User: The target is a bacterial DUF3173 domain-containing protein: MITISKNEIMIQTGYTHSIASRIIREAKQYMVNEGYNFYANKRLNRVPVEVVNQMLGIELKGSEYIGNIPPER

The starting antibody Fv, numbered sequentially along each chain, is: VH: EVQLVQSGAEVKKPGSSVKVSCKASGGTSKSLKSSWVRQAPGQGLEWMGAISPVFGTANYAQKFQGRVTITADESTSTAYMELSSLRSEDTAVYYCAREIYIFYQSDYWGQGTLVTVSS VL: NFMLTQPHSVSESPGKTVTISCTRSSGDDIDNYFQWYQQRPGSAPTTVIYESNKRASGVPDRFSGSIDSSSNSASLTISGLKTEDEADYYCQSRDRSVVQDIFGGGTKLTVL

Folding the sequences together gives this model.
Amino acid sequence: MITISKNEIMIQTGYTHSIASRIIREAKQYMVNEGYNFYANKRLNRVPVEVVNQMLGIELKGSEYIGNIPPER
Amino acid sequence: EVQLVQSGAEVKKPGSSVKVSCKASGGTSKSLKSSWVRQAPGQGLEWMGAISPVFGTANYAQKFQGRVTITADESTSTAYMELSSLRSEDTAVYYCAREIYIFYQSDYWGQGTLVTVSS
Amino acid sequence: NFMLTQPHSVSESPGKTVTISCTRSSGDDIDNYFQWYQQRPGSAPTTVIYESNKRASGVPDRFSGSIDSSSNSASLTISGLKTEDEADYYCQSRDRSVVQDIFGGGTKLTVL
């Protein structure tokens, strides 16, 4: 799964740390609401890039992160 | 401003199927969730199901499991709801709703589609 | 699934404040995934409140939402009541264990 971190968001958008943190938090909440309880972990700092892209209406580049993010609900 | 335009009213016989479309116009085509809600005459809102286009997953109310299929075509900005094995109690107005952007509320509702099931 | 229970009807005079309750019947804590919809006669619903207390775009600030964990309920509050607020109001949440949405039965608000 292609994911994106707060730092990658900041680098690609120029957004502040505060705004990028909000984007990550809200993307995690979206995933939890869709049944992916893995994203309830507060220490998790990566989210699916497609969620962020749909939230923002833009095309950010994510990276393939080694940690497997299960599709489980 | 985004508008959701649904397909027109339909009259159906018991045992048949209906497929209602919901097209987004006037802006972006991507959505985070597409939901279908119906309302029988004089009754409240009843959730039927939703699709998350991000992962292509659909979830249905238990009442409709096996009879409803919800799909989305992102290339045309159109969501579909198909209900099979129609009965008279399926007579209702069928609404689509979409969540497009989370940061500012972008919840939109279609105008509704009346489906009448009668013999 | 759980049930969401709303009063069937409420009424109040123009200029006053009304509160519509929405109580979750069972199970675990009420959470921030709570919406309120307004439906005027003959019209499609529109979103008033999302995420328990956030106003949808274009909704006046006299509309507010809250949750109360001790009573396992959500509330929609309309202050400075106007005749145009006369409508049916629905709450909605999600059963996350099965990813299914649940609507309350609706409340008819009459402004007299």

Every structure and outcome here is computed rather than measured. What does VH K33R do?

Expert: VH K33 only grazes target E34. The mutant is more likely to bind, by the model, and becomes the baseline for further mutations. Arginine forms a salt bridge with E34, probably because its broad, charged tip reaches the carboxylate better. VH Y101 also gains a hydrogen bond to target E26, though VH K30 loses its salt bridge to target E59.

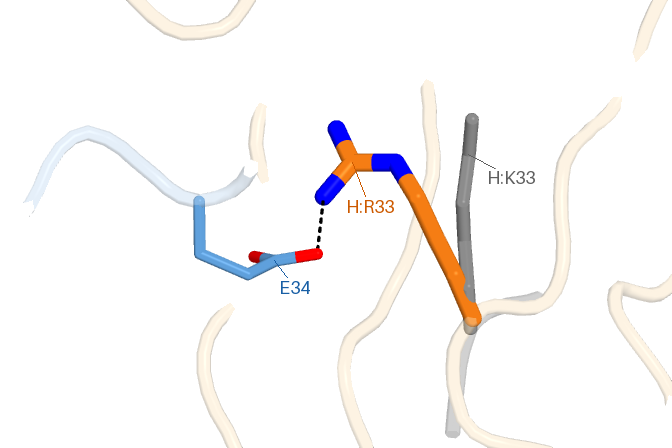
VH K33R beside target E34, with the old side chain gray, the new one orange and the target residue blue. These views use one predicted model apiece and draw its polar contacts as dashes; the text follows the consensus of the predictions, so the two can differ.

User: What about VH S31N with VL Y33L?

Expert: VH S31 brushes target Q54, and VL Y33 rests against target N33. The pair is predicted to be harmful and is dropped. Asparagine still brushes Q54, while leucine only skims target Q29. Losing the aromatic packing may be the cost, though neither mutation is tested alone.

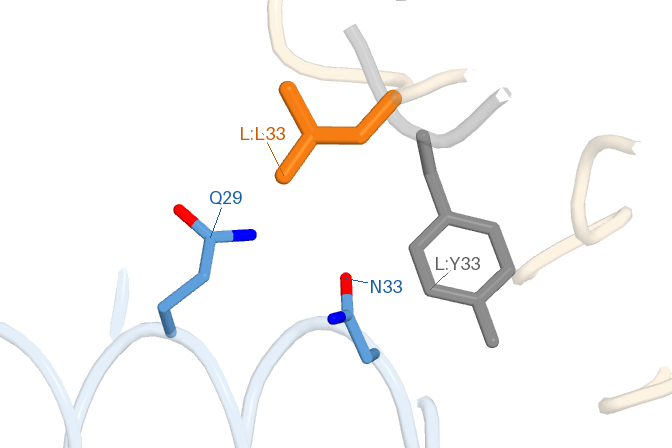
VL Y33L with target Q29 and N33.

User: And VL R96N?

Expert: VL R96 lies against target V32 and N33, hydrogen-bonding to the latter. This mutant is far inferior by the score. It has no reliable predicted pose, but asparagine may be too short to keep that bond.

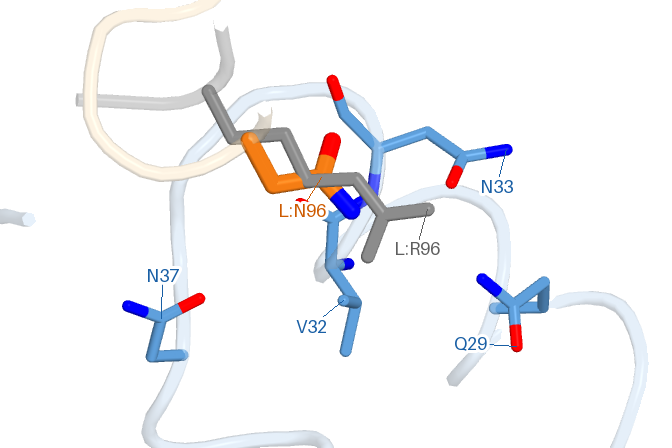
VL R96N near target V32 and N33.

User: How do VH L32T and VL N32H fare?

Expert: VH L32 nestles among target Y30, Q54 and M55, with a backbone hydrogen bond to Y30; VL N32 has no stable contact. By the model, the mutant is much less likely to bind. Its placement is uncertain. Small, polar threonine might fill leucine's space poorly, but the histidine could also contribute.

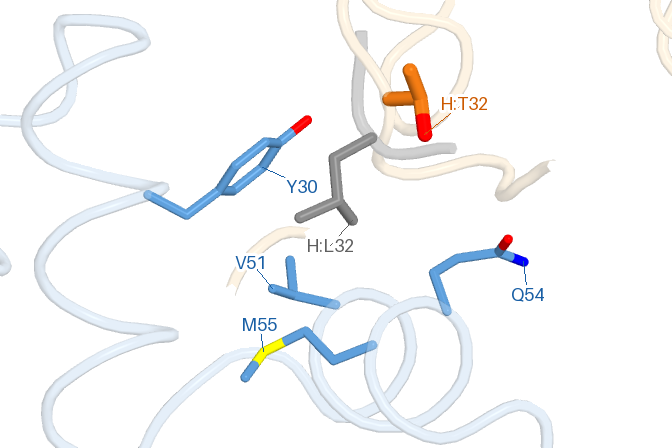
VH L32T among target Y30, V51, Q54 and M55.

User: What happens with VH P53L and VL D31N?

Expert: Neither original residue touches the target steadily. The pair is predicted to be very helpful, and both join the baseline. Leucine lightly touches target Y30 and Q54, and asparagine target Q29. VH V54 and Y101 now pack against Y30, and VH Y101 trades its hydrogen bond to target E26 for one to target N33. Removing proline may let the loop settle, and removing a negative charge may suit the nearby acidic surface; their shares cannot be separated.

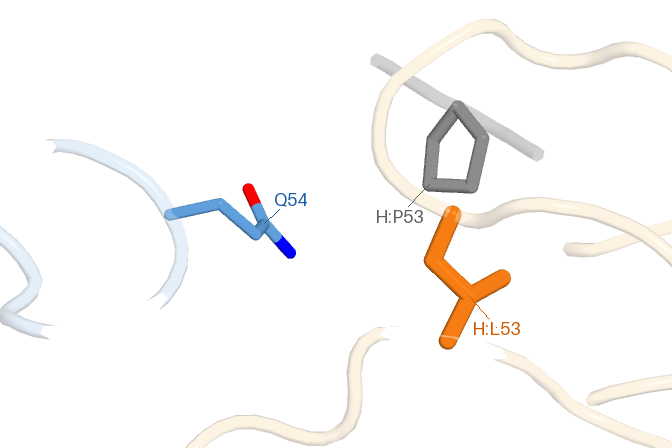
VH P53L beside target Q54.

User: And VH L53I plus VH A58F?

Expert: VH L53 skims target Y30 and Q54, while VH A58 makes no lasting contact. The mutant is inferior by the score. Isoleucine keeps only the touch on Q54, phenylalanine finds no partner, and VH F103 loses a backbone hydrogen bond to target E26. Branching near the backbone may fit less well, though either mutation could be responsible.

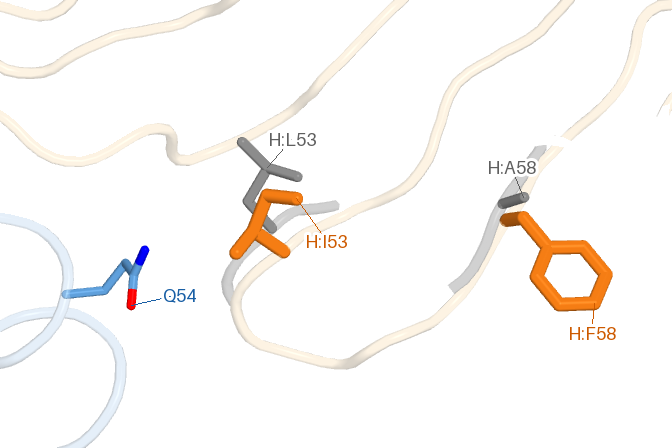
VH L53I and A58F with target Q54.

User: What about VH R33K with VL V99G?

Expert: Both original residues meet target E34, VH R33 through a salt bridge and VL V99 through packing. The combination is predicted to be very harmful. No dependable pose emerges; plausibly, it weakens two holds on the same glutamate.

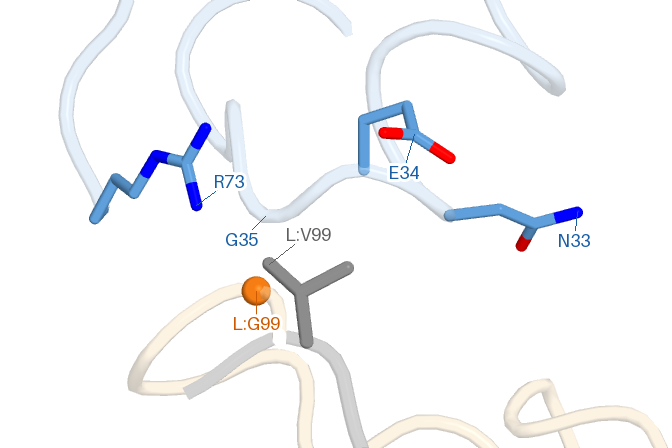
VL V99G near target N33, E34, G35 and R73.

User: What does VL R96N do on the present baseline?

Expert: VL R96 still contacts target V32 and hydrogen-bonds to target N33. The model makes this mutant less likely to bind. Asparagine keeps the V32 contact but loses the bond, supporting the idea that reach matters. Packing against target R22 also passes from VH F103 to VH I102.

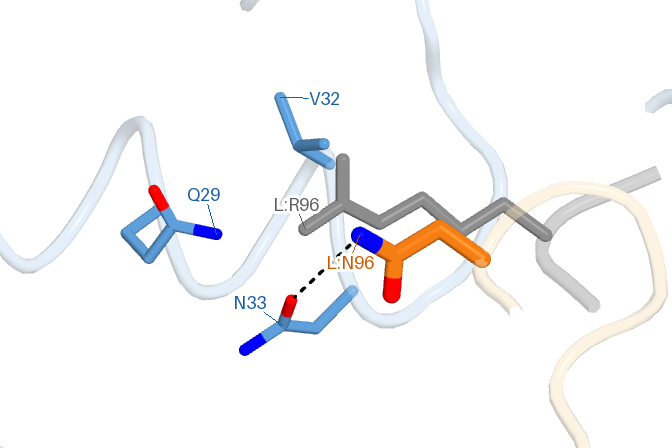
VL R96N with target Q29, V32 and N33.

User: And VH Y101L?

Expert: VH Y101 leans on target Y30 and hydrogen-bonds to target N33. The mutation is predicted to be harmful. Leucine preserves the Y30 packing but has no hydroxyl for the bond, suggesting that hydrophobic contact is only part of tyrosine's job.

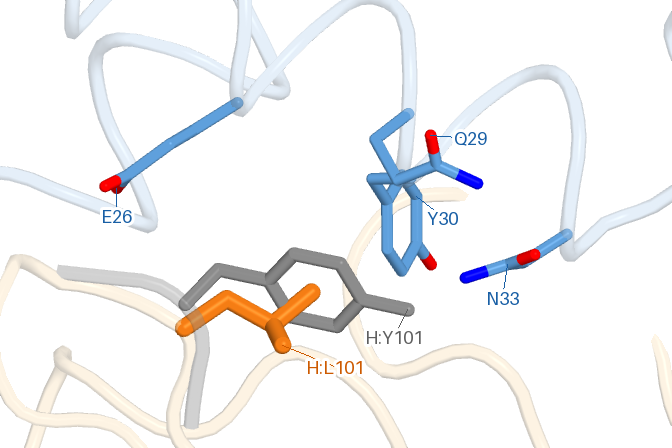
VH Y101L with target E26, Q29, Y30 and N33.

User: How about VH V54S with VL R96M?

Expert: VH V54 sits among target Y30, E50, V51 and Q54, and VL R96 engages target V32 and N33. By the score, the mutant is far inferior. It cannot be placed with confidence. Serine offers less nonpolar surface and methionine cannot donate arginine's hydrogen bond, so either may hurt.

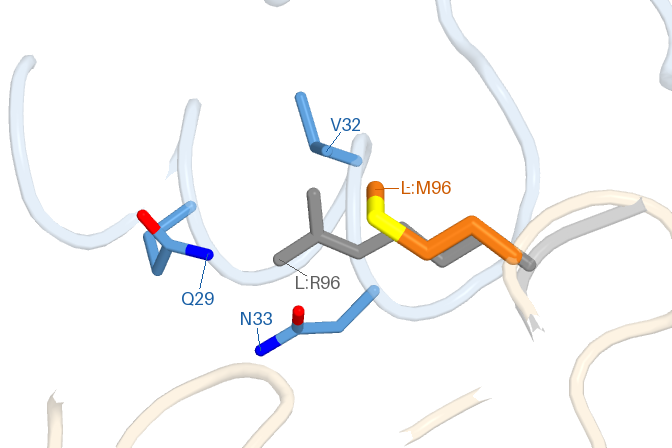
VL R96M laid onto the earlier design's pose, near target Q29, V32 and N33.

User: And VH L32F with VL V99I?

Expert: VH L32 contacts target Y30, Q54 and M55; VL V99 contacts target E34. This mutant is much less likely to bind, by the model. Both larger residues keep those partners, but VH position 32 loses its backbone hydrogen bond to Y30. Extra bulk at either site may disturb a close fit.

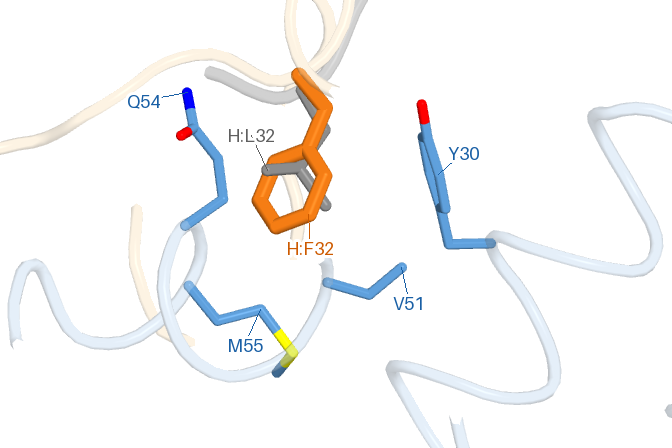
VH L32F among target Y30, V51, Q54 and M55.

User: What does VL V98W do?

Expert: VL V98 rests on target R73. Tryptophan is predicted to be very harmful. It makes no steady contact, the pose shifts, and VH K30 loses its packing against target Q54 and G57. The large ring probably cannot fit the earlier arrangement.

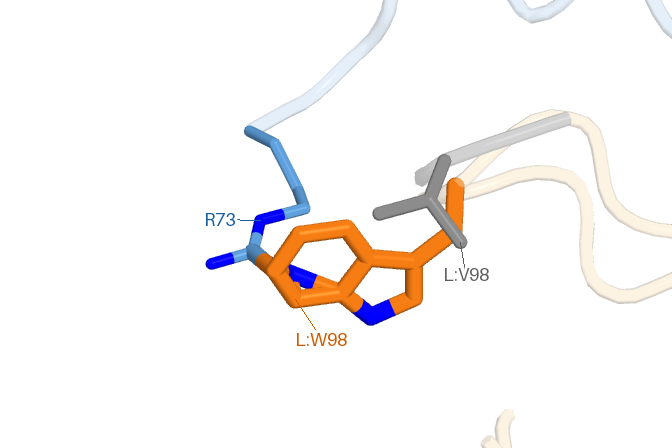
VL V98W with target R73.

User: What about VH I102H and VL V99R?

Expert: VH I102 grazes target E26, M55 and L56, and VL V99 lies against target E34. The pair is inferior by the score. Histidine has no stable contact, and arginine touches E34 without forming a salt bridge. VH Y101 leaves target Y30 and N33 for E26, which may account for the decline.

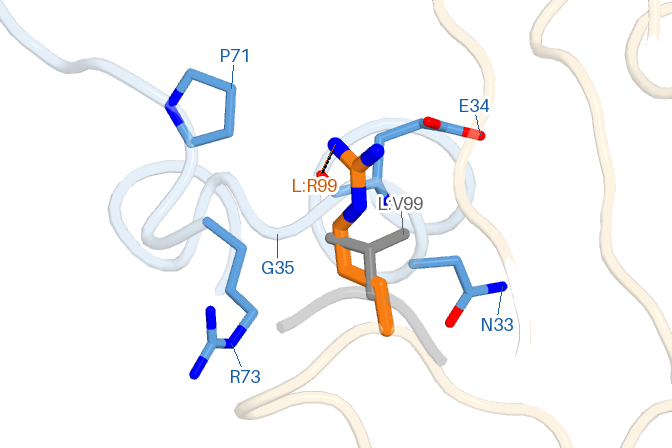
VL V99R near target N33, E34 and R73.

User: And VH F55Y?

Expert: VH F55 packs against target M1 and M31. By the model, the mutant is less likely to bind. Tyrosine keeps M31 but exchanges M1 for target E50. Its hydroxyl may be a poor match for the nonpolar methionine patch.

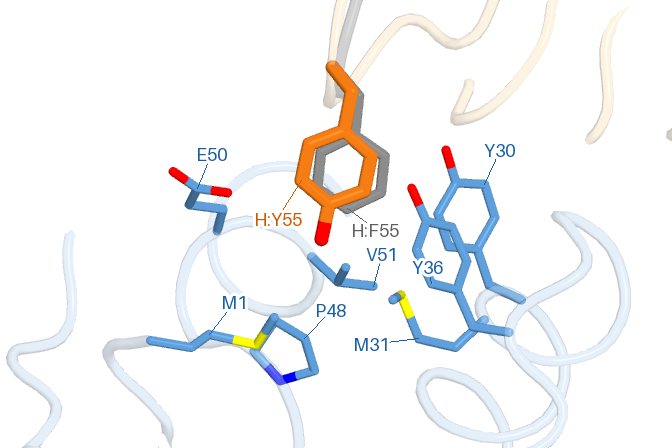
VH F55Y with nearby target residues including M1, M31 and E50.

User: How does VH Q105P fare?

Expert: VH Q105 has no lasting target contact. The mutant is superior by the score and becomes the baseline. Proline has none either, but VH K30 gains a backbone-to-backbone hydrogen bond with target M55, and VH I102 packs against target R22 and I23. VH F103 gives up its bonds to target R22 and E26. Proline may act indirectly by restricting the loop's shape.

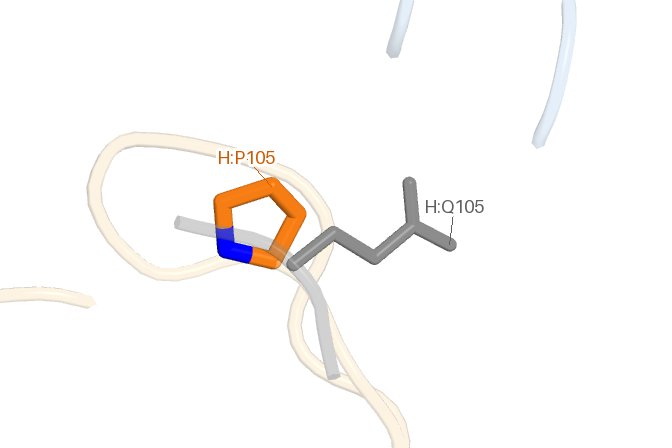
VH Q105P, with no target residue close enough to draw.

User: And VL R96S?

Expert: VL R96 still touches target V32 and bonds to target N33. The mutation is predicted to be very harmful. Serine retains only the V32 contact, and VH K30 loses its bond to target M55. Again, a short side chain seems unable to reach N33.

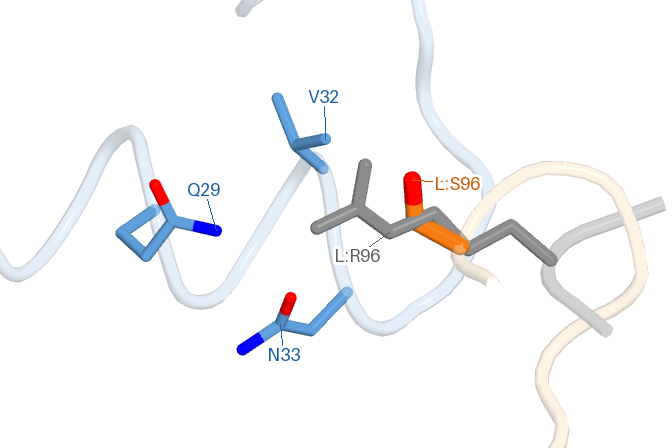
VL R96S with target Q29, V32 and N33.

User: What about VH R33K with VH S52N?

Expert: VH R33 forms a salt bridge with target E34, and VH S52 hydrogen-bonds to target Y30. The model makes this mutant far less likely to bind. Asparagine bonds to both Y30 and E34, but lysine scarcely reaches E34, and VH Y101 comes off target Q29 and Y30. The lost salt bridge is a likely cause, given the earlier K33R result, though asparagine may add to the harm.

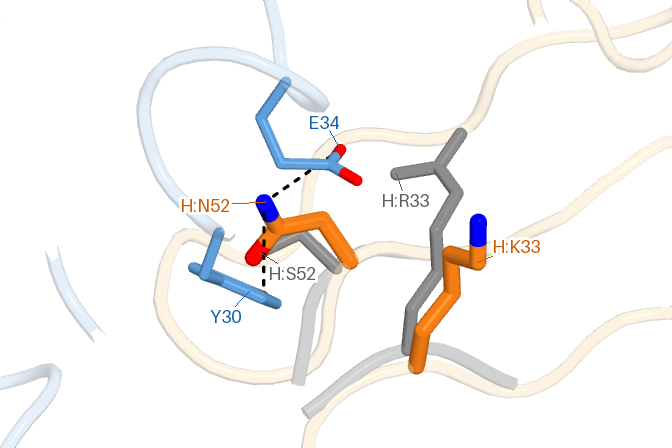
VH S52N and R33K with target Y30 and E34.

User: Which design is best overall?

Expert: The one carrying VH K33R, P53L and Q105P plus VL D31N, which by the model is far more likely to bind than the start: VH: EVQLVQSGAEVKKPGSSVKVSCKASGGTSKSLRSSWVRQAPGQGLEWMGAISLVFGTANYAQKFQGRVTITADESTSTAYMELSSLRSEDTAVYYCAREIYIFYPSDYWGQGTLVTVSS VL: NFMLTQPHSVSESPGKTVTISCTRSSGDDINNYFQWYQQRPGSAPTTVIYESNKRASGVPDRFSGSIDSSSNSASLTISGLKTEDEADYYCQSRDRSVVQDIFGGGTKLTVL

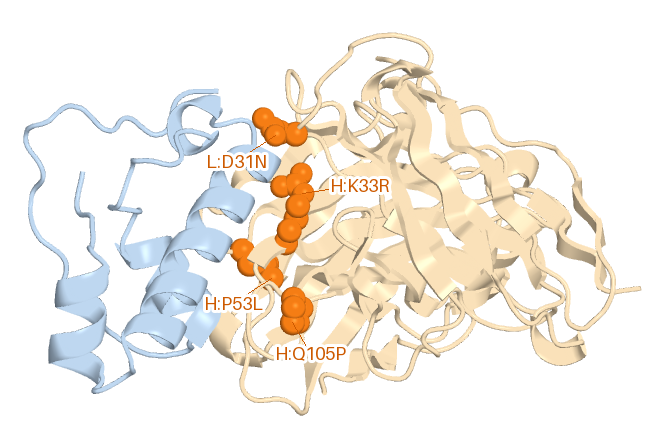
The final complex, with the target pale blue, the binder pale orange and the side chains that differ from the start as orange spheres.

User: What does this target want from a binder?

Expert: The predictions favor closely fitted nonpolar side chains: VH L32 and V54 around target Y30 and Q54, VH F55 on target M31, and VH I102 against target R22, I23 and M55. They also favor polar groups with enough reach, namely arginine at VH 33 for target E34, and arginine at VL 96 and tyrosine at VH 101 for target N33. The best design keeps small VH S52 bonded to Y30 and compact VL V99 against E34, with proline at VH 105 outside the interface.

They disfavor shortening VL R96, returning to lysine at VH 33, leucine at VH 101, a hydroxyl on VH F55 and tryptophan at VL 98. Replacing VH L32, VH V54 or VL V99 also looks unfavorable, though that evidence comes only from paired mutations.